Substitutions in a minibinder against Mycoplasmopsis pulmonis thioredoxin

The target is thioredoxin from Mycoplasmopsis pulmonis.

Target sequence: METLLWKDAREKIKKGVNFVEFAAPWCPDCVMMKPVIEQVEQEIKNLNLPVNFYHVNADESGMFRKADAEVAVLRIPTHYIVKDGKQVFIGYEYFPKHILVEKIKELFK

Starting binder sequence: GSRAEIERILRENASERERKFIQEIVNVYMRYHGRRPSARRARRYLRFFEELGFSERAKRAFLRAIRLL

Backbone model:
Amino acid sequence: METLLWKDAREKIKKGVNFVEFAAPWCPDCVMMKPVIEQVEQEIKNLNLPVNFYHVNADESGMFRKADAEVAVLRIPTHYIVKDGKQVFIGYEYFPKHILVEKIKELFK
Amino acid sequence: GSRAEIERILRENASERERKFIQEIVNVYMRYHGRRPSARRARRYLRFFEELGFSERAKRAFLRAIRLL
């Protein structure tokens, strides 16, 4: 999973299906979810689905807890799925691997 | 100090994989928060450890470790 500045990620997610994980090093829940997101990425790759996975530091993004920001990063980790620049899913904190995988697979059915 | 005691508790009660993961979480609290997780958050972490297949001994070691924060 590639780490990007938000300014770069926001351009890359304009095309295709993208999964963006917003997190921060001070966030224990983000530590908990890291291996889960890595497993999601691996499973999606094993299915040969063309999905990009990006990690963005929530503080650096300037969007953390800002209700008027272009992405509602209200709690972290934030699991943000976007298709051709349009939000298709946003979730917060804990999600099991299979739920996130299914959210992504739905975009290819 | 507490860091050394925490490391000893985890070494004595958790596998290498369990210890490394638990230690990473404890380190976040030590480095960034200066306090232990709330009871609600600790219960959430224990449920996650259960899903990961962590032993009861490792989960109790986590609780002992966070009481030293």
């Amino acid at each position: 999973m590639e780490t990007l500045l938000w300014k770069d990620a926001r351009e890359k997610i304009k095309k295709g299906v993208n999964f963006v994980e917003f997190a921060a090093p001070w966030c224990p829940d983000c530590v908990m979810m890291k291996p889960v997101i890595e497993q999601v990425e691996q499973e999606i790759k094993n299915l040969n689905l063309p999905v990009n996975f990006y990690h963005v530091n929530a503080d650096e993004s300037g969007m953390f807890r800002k209700a008027d920001a272009e992405v509602a990063v209200l709690r972290i980790p934030t699991h943000y799925i976007v298709k051709d620049g349009k939000q298709v899913f946003i979730g917060y904190e804990y999600f099991p691997k299979h739920i996130l995988v299914e959210k992504i697979k739905e975009l290819f059915k | 100090g507490s860091r050394a005691e925490i490391e000893r508790i985890l070494r004595e009660n958790a596998s290498e994989r369990e210890r490394k993961f638990i230690q990473e979480i404890v380190n976040v609290y030590m480095r960034y928060h200066g306090r232990r997780p709330s009871a609600r958050r600790a219960r959430r972490y224990l449920r996650f450890f259960e899903e990961l297949g962590f032993s009861e001994r490792a989960k109790r070691a986590f609780l002992r470790a966070i009481r030293l924060l």

All structures and effects on binding described here are computed, and none has been measured.

The first variant applies Val28Phe/Arg41Tyr to the starting binder, the initial template, and is predicted to be strongly deleterious. In the template, Val28 on helix 2 rests against target Trp26 and Pro28, and Arg41 on helix 3 forms a salt bridge with target Asp29. The variant cannot be placed reliably on the target. Crowding by the phenyl ring, loss of the charge pair, or both could be responsible.

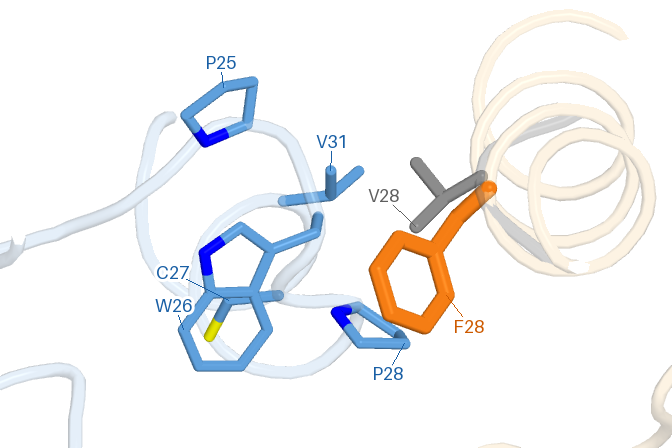
Val28Phe, overlaid on the template's pose near target Trp26, Pro28 and Val31, with the old side chain gray, the new one orange and target residues blue. The close-ups each come from a single predicted structure, whose polar contacts are dashed; only those that persist from model to model count as bonds in the text.

His33Lys is predicted to be damaging. The histidine, on helix 2, hydrogen bonds to the backbone of target Trp26. With lysine the binding geometry is uncertain, so its contacts cannot be read. A long, flexible amine may fit this loop less well than a compact ring does.

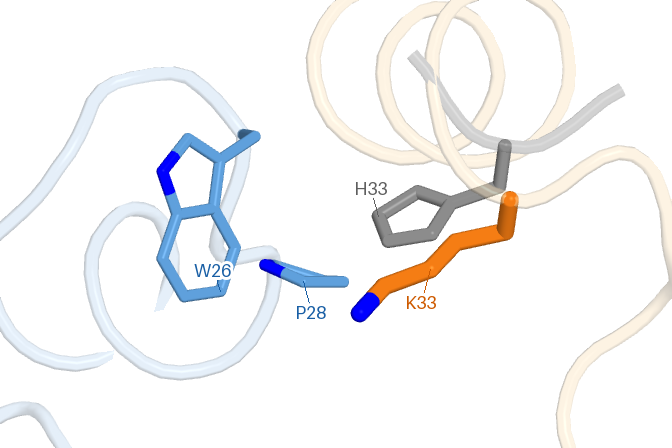
His33Lys beside target Trp26 and Pro28.

With Arg17Lys/Arg47Phe/Phe48Ala, the modelled interface improves greatly. Binder position 17 makes no lasting target contact with either side chain. On helix 3, Phe47 lies against target Tyr94, where the arginine had no stable partner. Ala48 keeps the old phenylalanine's contact with target Met32 but gives up Val36 and Tyr94. Elsewhere, binder His33, Tyr45 and Glu51 gain packing against target Pro28, Asp29 and Pro96 respectively, while binder Tyr32 leaves target Pro25. Moving the bulk along by one position may let the helix settle better, though no single substitution can be credited. This variant becomes the template.

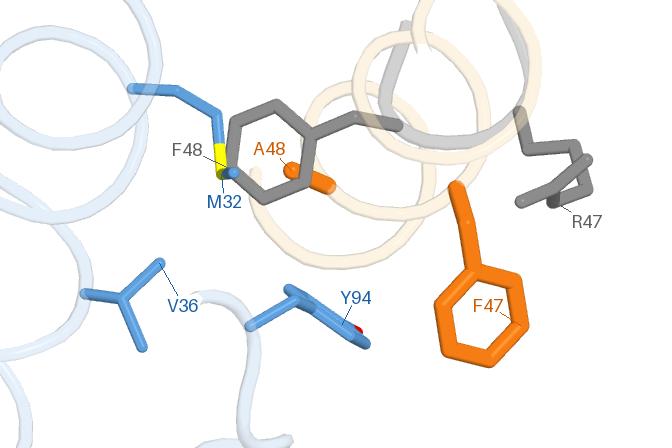
Phe48Ala and Arg47Phe with target Met32, Val36 and Tyr94.

Glu24Met/Val28Phe is predicted to be severely damaging. The template's Glu24 touches target Val31, and its Val28 meets target Trp26 and Pro28. No dependable arrangement emerges for the variant. Both variants containing Phe28 fare badly, which suggests limited room there, although each has a second substitution.

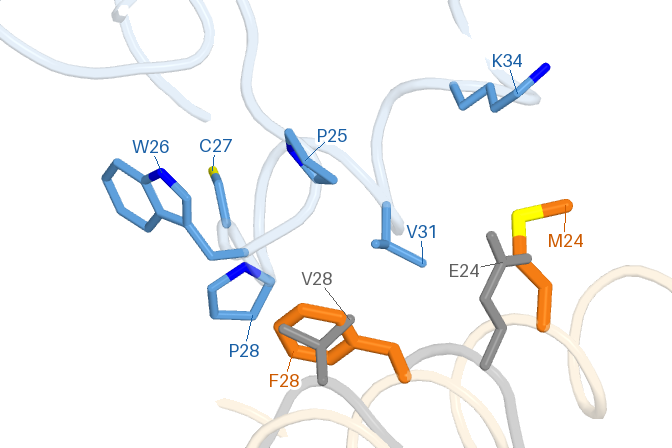
Val28Phe and Glu24Met near target Trp26, Pro28, Val31 and Lys34.

Under Arg44Lys/Tyr45Ser/Phe47Ser, the modelled interface deteriorates sharply. In the template, Arg44 pairs with target Glu93 and joins Phe47 against target Tyr94. Binder Tyr45 covers target Pro28, Asp29 and Met32 and hydrogen bonds to the aspartate. The variant's placement is unresolved, plausibly because two small serines cannot replace the surface of two aromatic rings.

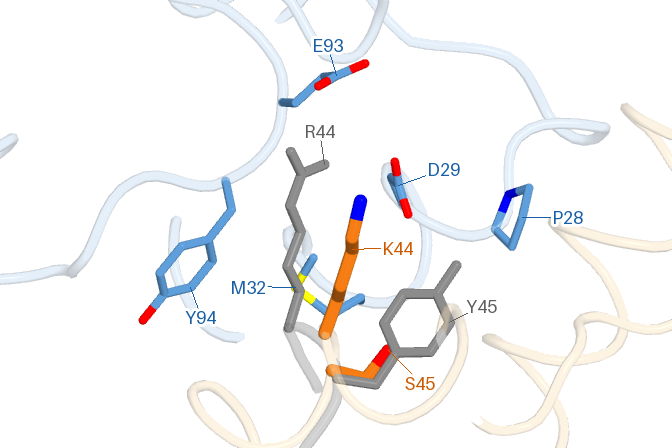
Arg44Lys and Tyr45Ser, overlaid on the template's pose, with target Pro28, Asp29, Met32, Glu93 and Tyr94.

On its own, Arg41Asn is predicted to be deleterious. The arginine lies against target Asp29 and forms a salt bridge with it, whereas the shorter, uncharged asparagine only grazes that residue. This points to a need for reach, positive charge or both.

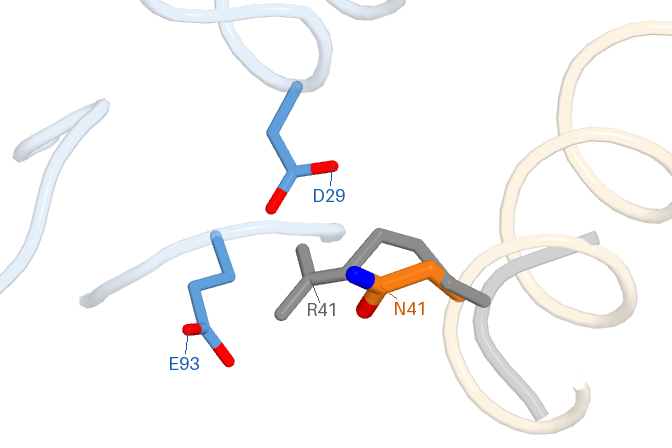
Arg41Asn with target Asp29 and Glu93.

The pair Arg41Val/Tyr45Leu is predicted to be highly damaging. Both original side chains make polar contacts with target Asp29, and the tyrosine also lies over target Pro28 and Met32. The variant yields no trustworthy complex. Neither new side chain can hydrogen bond to a carboxylate, which may leave the aspartate without a partner.

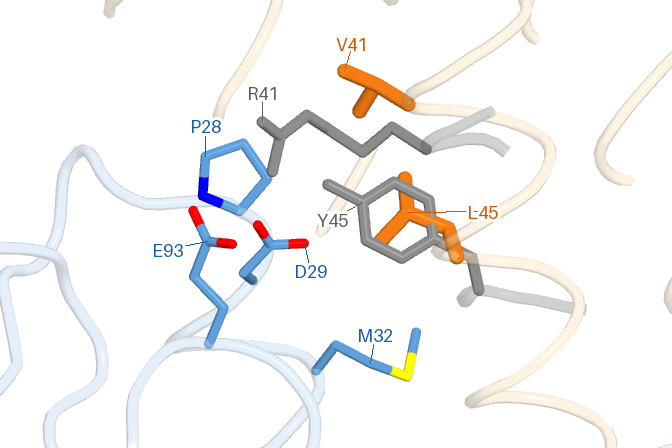
Tyr45Leu and Arg41Val near target Pro28, Asp29, Met32 and Glu93.

Phe21Arg/Val28Ile/Tyr29Met, all on helix 2, is predicted to be neutral. Arg21 keeps the phenylalanine's contacts with target Val31 and Pro35, loses Met32 and adds a hydrogen bond to the Val31 backbone. Ile28 reaches target Val31 as well as Trp26 and Pro28, and Met29 takes the tyrosine's place against target Pro28. Helix 3 also gains contacts, including binder Ala48 with target Tyr94. The additions bring no net advantage, and the template is unchanged.

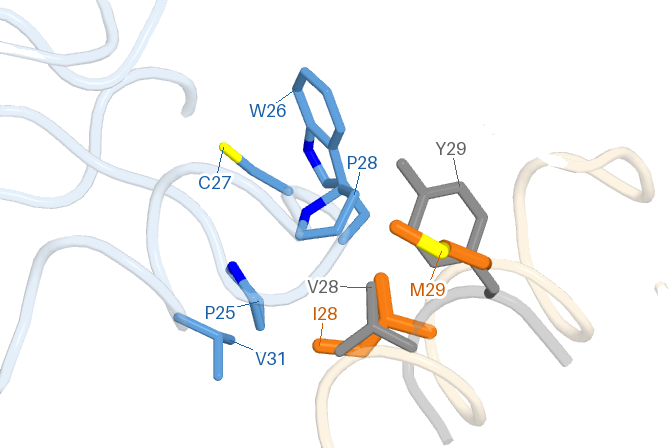
Val28Ile and Tyr29Met with target Trp26, Pro28 and Val31.

The modelled interface deteriorates markedly with Glu24Leu/Leu52Ala. In the template, Glu24 leans on target Val31 and Leu52, on helix 3, on target Pro35. The variant has no well-defined position on the target. Alanine may be too short to cover the proline, but the loss of the glutamate could also matter.

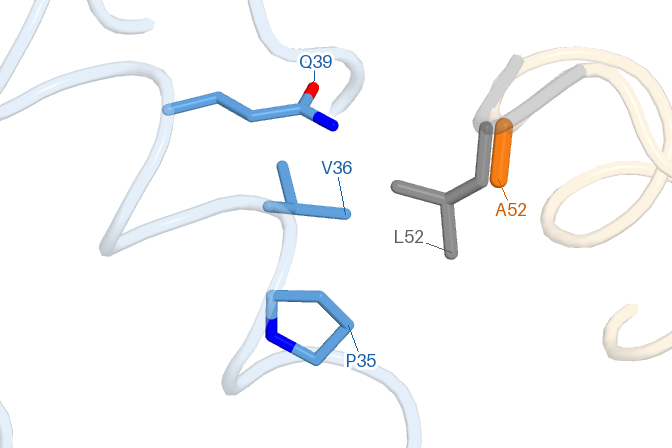
Leu52Ala near target Pro35, Val36 and Gln39.

Phe21Tyr/Phe47Asp/Ala48Val is predicted to be tolerated, with no clear gain or loss. Tyr21 retains target Pro35 but loses Val31 and Met32. Asp47 gives up the contact with target Tyr94, while Val48 now touches that tyrosine as well as Met32, and binder Arg44 also reaches target Met32. The valine may compensate for its neighbour. These substitutions are not carried forward.

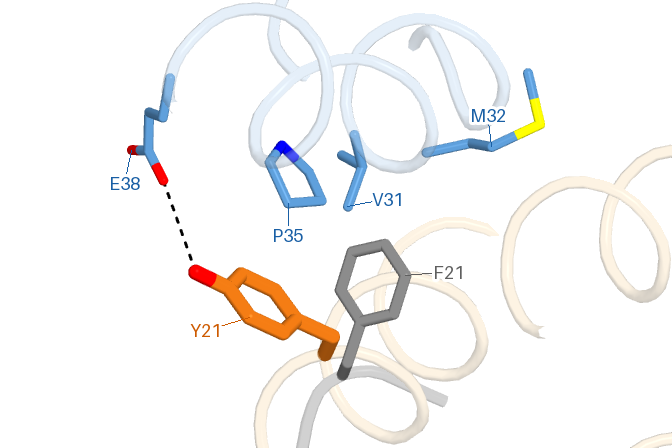
Phe21Tyr with target Val31, Met32, Pro35 and Glu38.

Val28Thr/Phe47Leu is predicted to be beneficial. Threonine, similar to valine in size and branching, keeps target Trp26 and Pro28 and adds Val31. Leucine preserves the packing against target Tyr94. Binder Leu52 gains target Val36, although binder His33 loses its hydrogen bond and its packing, and binder Tyr45 no longer packs against target Asp29. These mixed changes do not clearly explain the gain. Both substitutions enter the template.

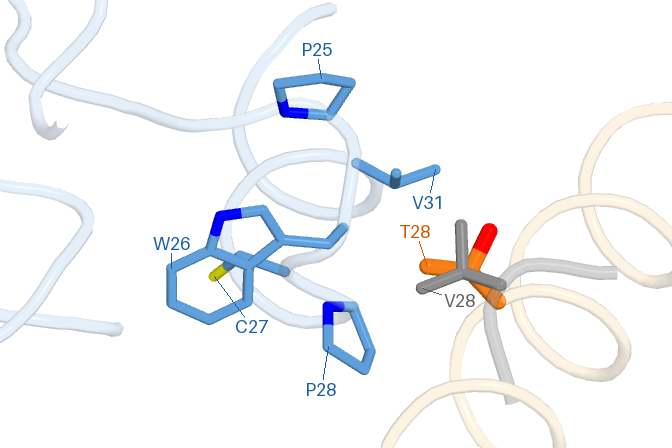
Val28Thr beside target Trp26, Pro28 and Val31.

With Ile25Met alone, the modelled interface deteriorates severely. The isoleucine, on helix 2, contacts target Met32. Methionine keeps that contact and adds target Val31, but binder Tyr45 loses touch with target Pro28. So small a change in contacts hardly accounts for the size of the effect. The branched shape of isoleucine may support neighbouring side chains in a way that flexible methionine cannot.

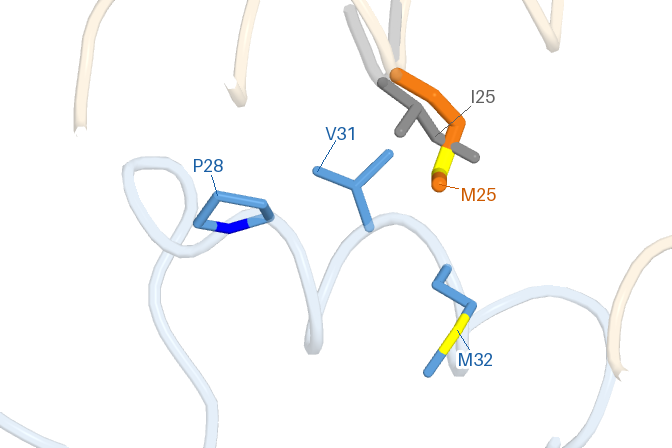
Ile25Met with target Pro28, Val31 and Met32.

Tyr29Arg/Arg41Phe is predicted to be strongly deleterious. Arg29 still meets target Pro28, as the tyrosine did, and binder His33 recovers its contacts with target Trp26 and Pro28. Phe41, however, loses the salt bridge to target Asp29 and finds no stable contact in its place. Given the result with Arg41Asn, that loss probably contributes, though Arg29 may add a cost of its own.

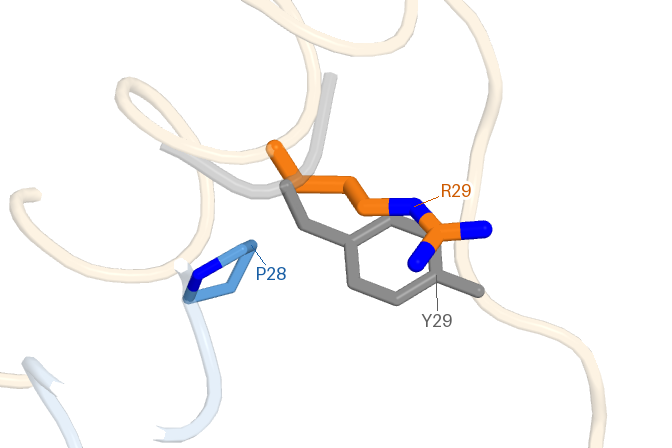
Tyr29Arg beside target Pro28.

Together, Tyr32Gly/Glu51Tyr is predicted to be very damaging. Glycine removes the helix 2 ring that lay against target Trp26 and Pro28, and it generally destabilizes helices. Binder Glu51 hydrogen bonds to target Tyr94 and the Lys97 backbone and touches Pro96 and Lys97, whereas Tyr51 packs and hydrogen bonds only with that lysine. Binder Thr28 and Leu52 also lose target Val31 and Val36, respectively. A new salt bridge from binder Arg41 to target Glu93 apparently cannot compensate.

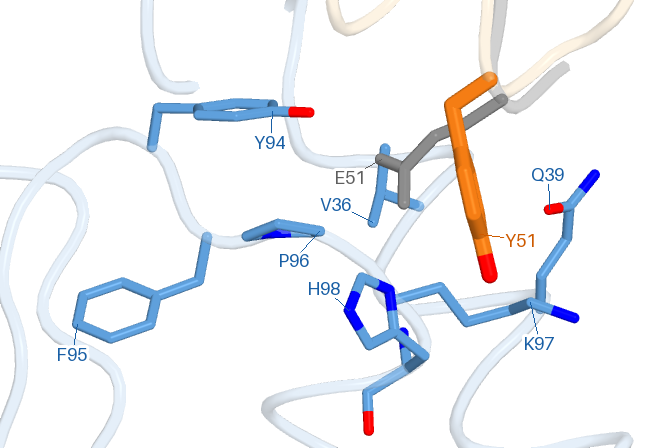
Glu51Tyr near target Tyr94, Pro96, Lys97 and His98.

For Tyr45Phe/Leu52Tyr, the modelled interface deteriorates greatly. The first substitution removes the hydroxyl that can hydrogen bond to target Asp29. The second puts a large ring where leucine fitted against target Pro35 and Val36. The variant's docking is too uncertain to show whether the missing bond or crowding matters more.

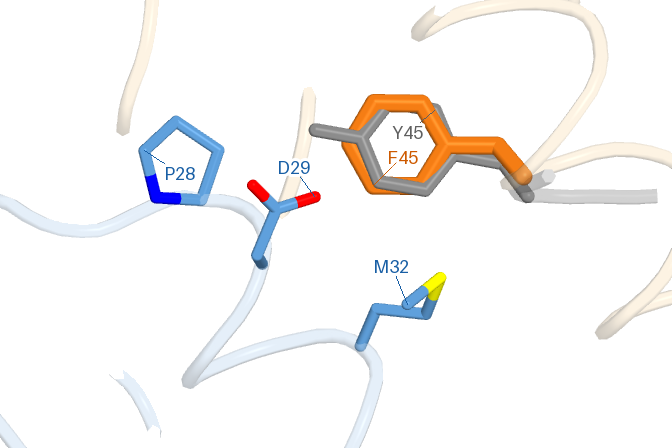
Tyr45Phe with target Pro28, Asp29 and Met32.

Glu24Asp/Arg44Tyr is predicted to be highly deleterious. In this template, Glu24 contacts target Val31 and Arg44 lies along target Tyr94. No reliable complex is obtained for the variant. Aspartate may fall short of the valine, and tyrosine lacks the charge and flexibility of arginine, but the two effects cannot be separated.

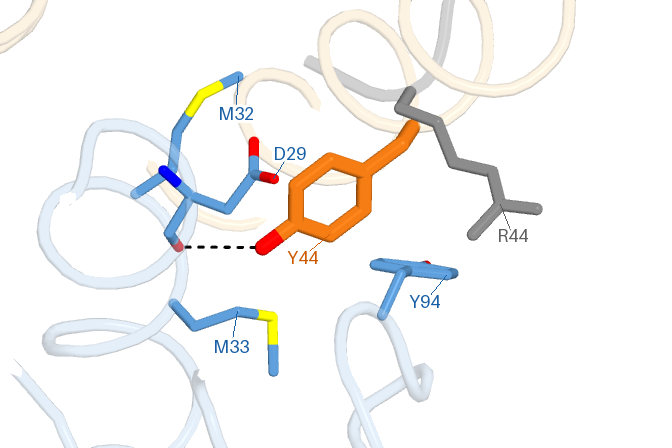
Arg44Tyr near target Asp29, Met32, Met33 and Tyr94.

The single substitution Phe21Leu is predicted to be advantageous. Leucine holds target Val31 and Pro35 and releases Met32. Binder His33 regains its hydrogen bond to the target Trp26 backbone and its contact with Pro28, and binder Arg41 adds packing against target Asp29. Binder Thr28 loses target Val31, and binder Glu51 loses its hydrogen bond to target Tyr94. The smaller hydrophobic side chain may let helix 2 sit more comfortably. Leu21 joins the template.

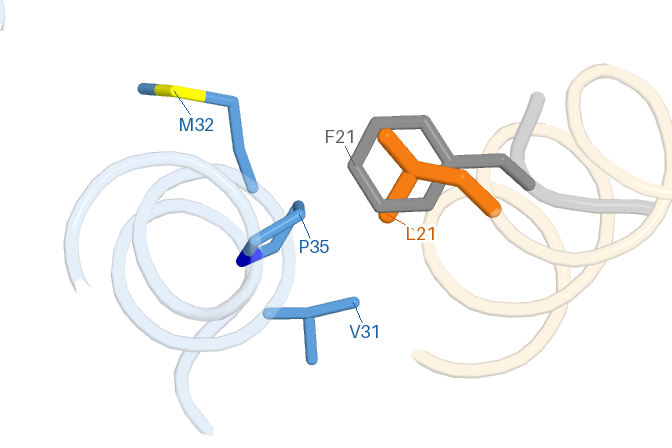
Phe21Leu with target Val31, Met32 and Pro35.

Thr28Ile/Arg44Phe/Leu52Ser is predicted to be severely damaging. Ile28 adds target Cys27 to the existing Trp26 and Pro28 contacts. Phe44 stays against target Tyr94 but forfeits the salt bridge to Glu93. Ser52 keeps target Pro35, loses Val36 and exchanges packing against Gln39 for a hydrogen bond, while binder Glu51 recovers its bond to target Tyr94. Since Ile28 appeared earlier in a neutral variant, the helix 3 substitutions are the likelier causes. The template stands.

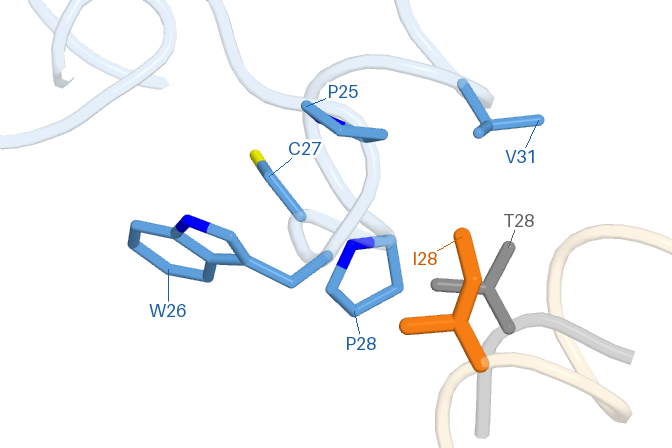
Thr28Ile beside target Trp26, Cys27 and Pro28.

The best design overall carries Arg17Lys/Phe21Leu/Val28Thr/Arg47Leu/Phe48Ala. Its interface is modelled with confidence and is predicted to be far better than that of the starting binder.

Final binder sequence: GSRAEIERILRENASEKERKLIQEIVNTYMRYHGRRPSARRARRYLLAFEELGFSERAKRAFLRAIRLL

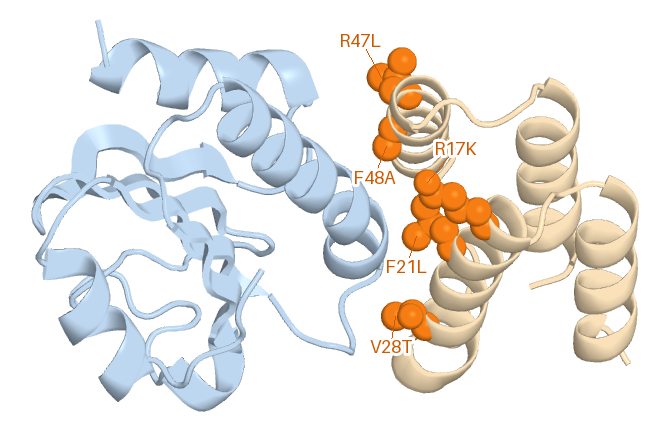
The whole final complex, with the target pale blue, the binder pale orange and the side chains that differ from the start as orange spheres.

The predictions favor a binder that covers the target's largely nonpolar strip of Trp26, Pro28, Val31, Met32, Pro35 and Val36 with closely fitting side chains. On binder helix 2, single substitutions support leucine over phenylalanine at 21, isoleucine over methionine at 25 and histidine over lysine at 33. Combined substitutions suggest a compact, branched residue such as threonine at 28, with Glu24 and Tyr32 retained. Position 29 appears to accept methionine as well as tyrosine.

On helix 3, the predictions favor Arg41 and Tyr45 as polar partners for target Asp29, Arg44 facing target Glu93 and Tyr94, and Glu51 reaching the target Lys97 backbone. They also favor a hydrophobic residue at 47 against target Tyr94, a small one at 48 over target Met32, and leucine at 52 against target Pro35 and Val36. Of these helix 3 preferences, only Arg41 is tested in isolation.

The changes to avoid, on these predictions, are removing the partners of target Asp29, placing methionine at binder position 25, introducing aromatic rings at 28, 44 or 52, and cutting back the side chains at 32, 45 or 52. An added contact is not enough to expect tighter binding, and shape and charge pairing appear to count for more.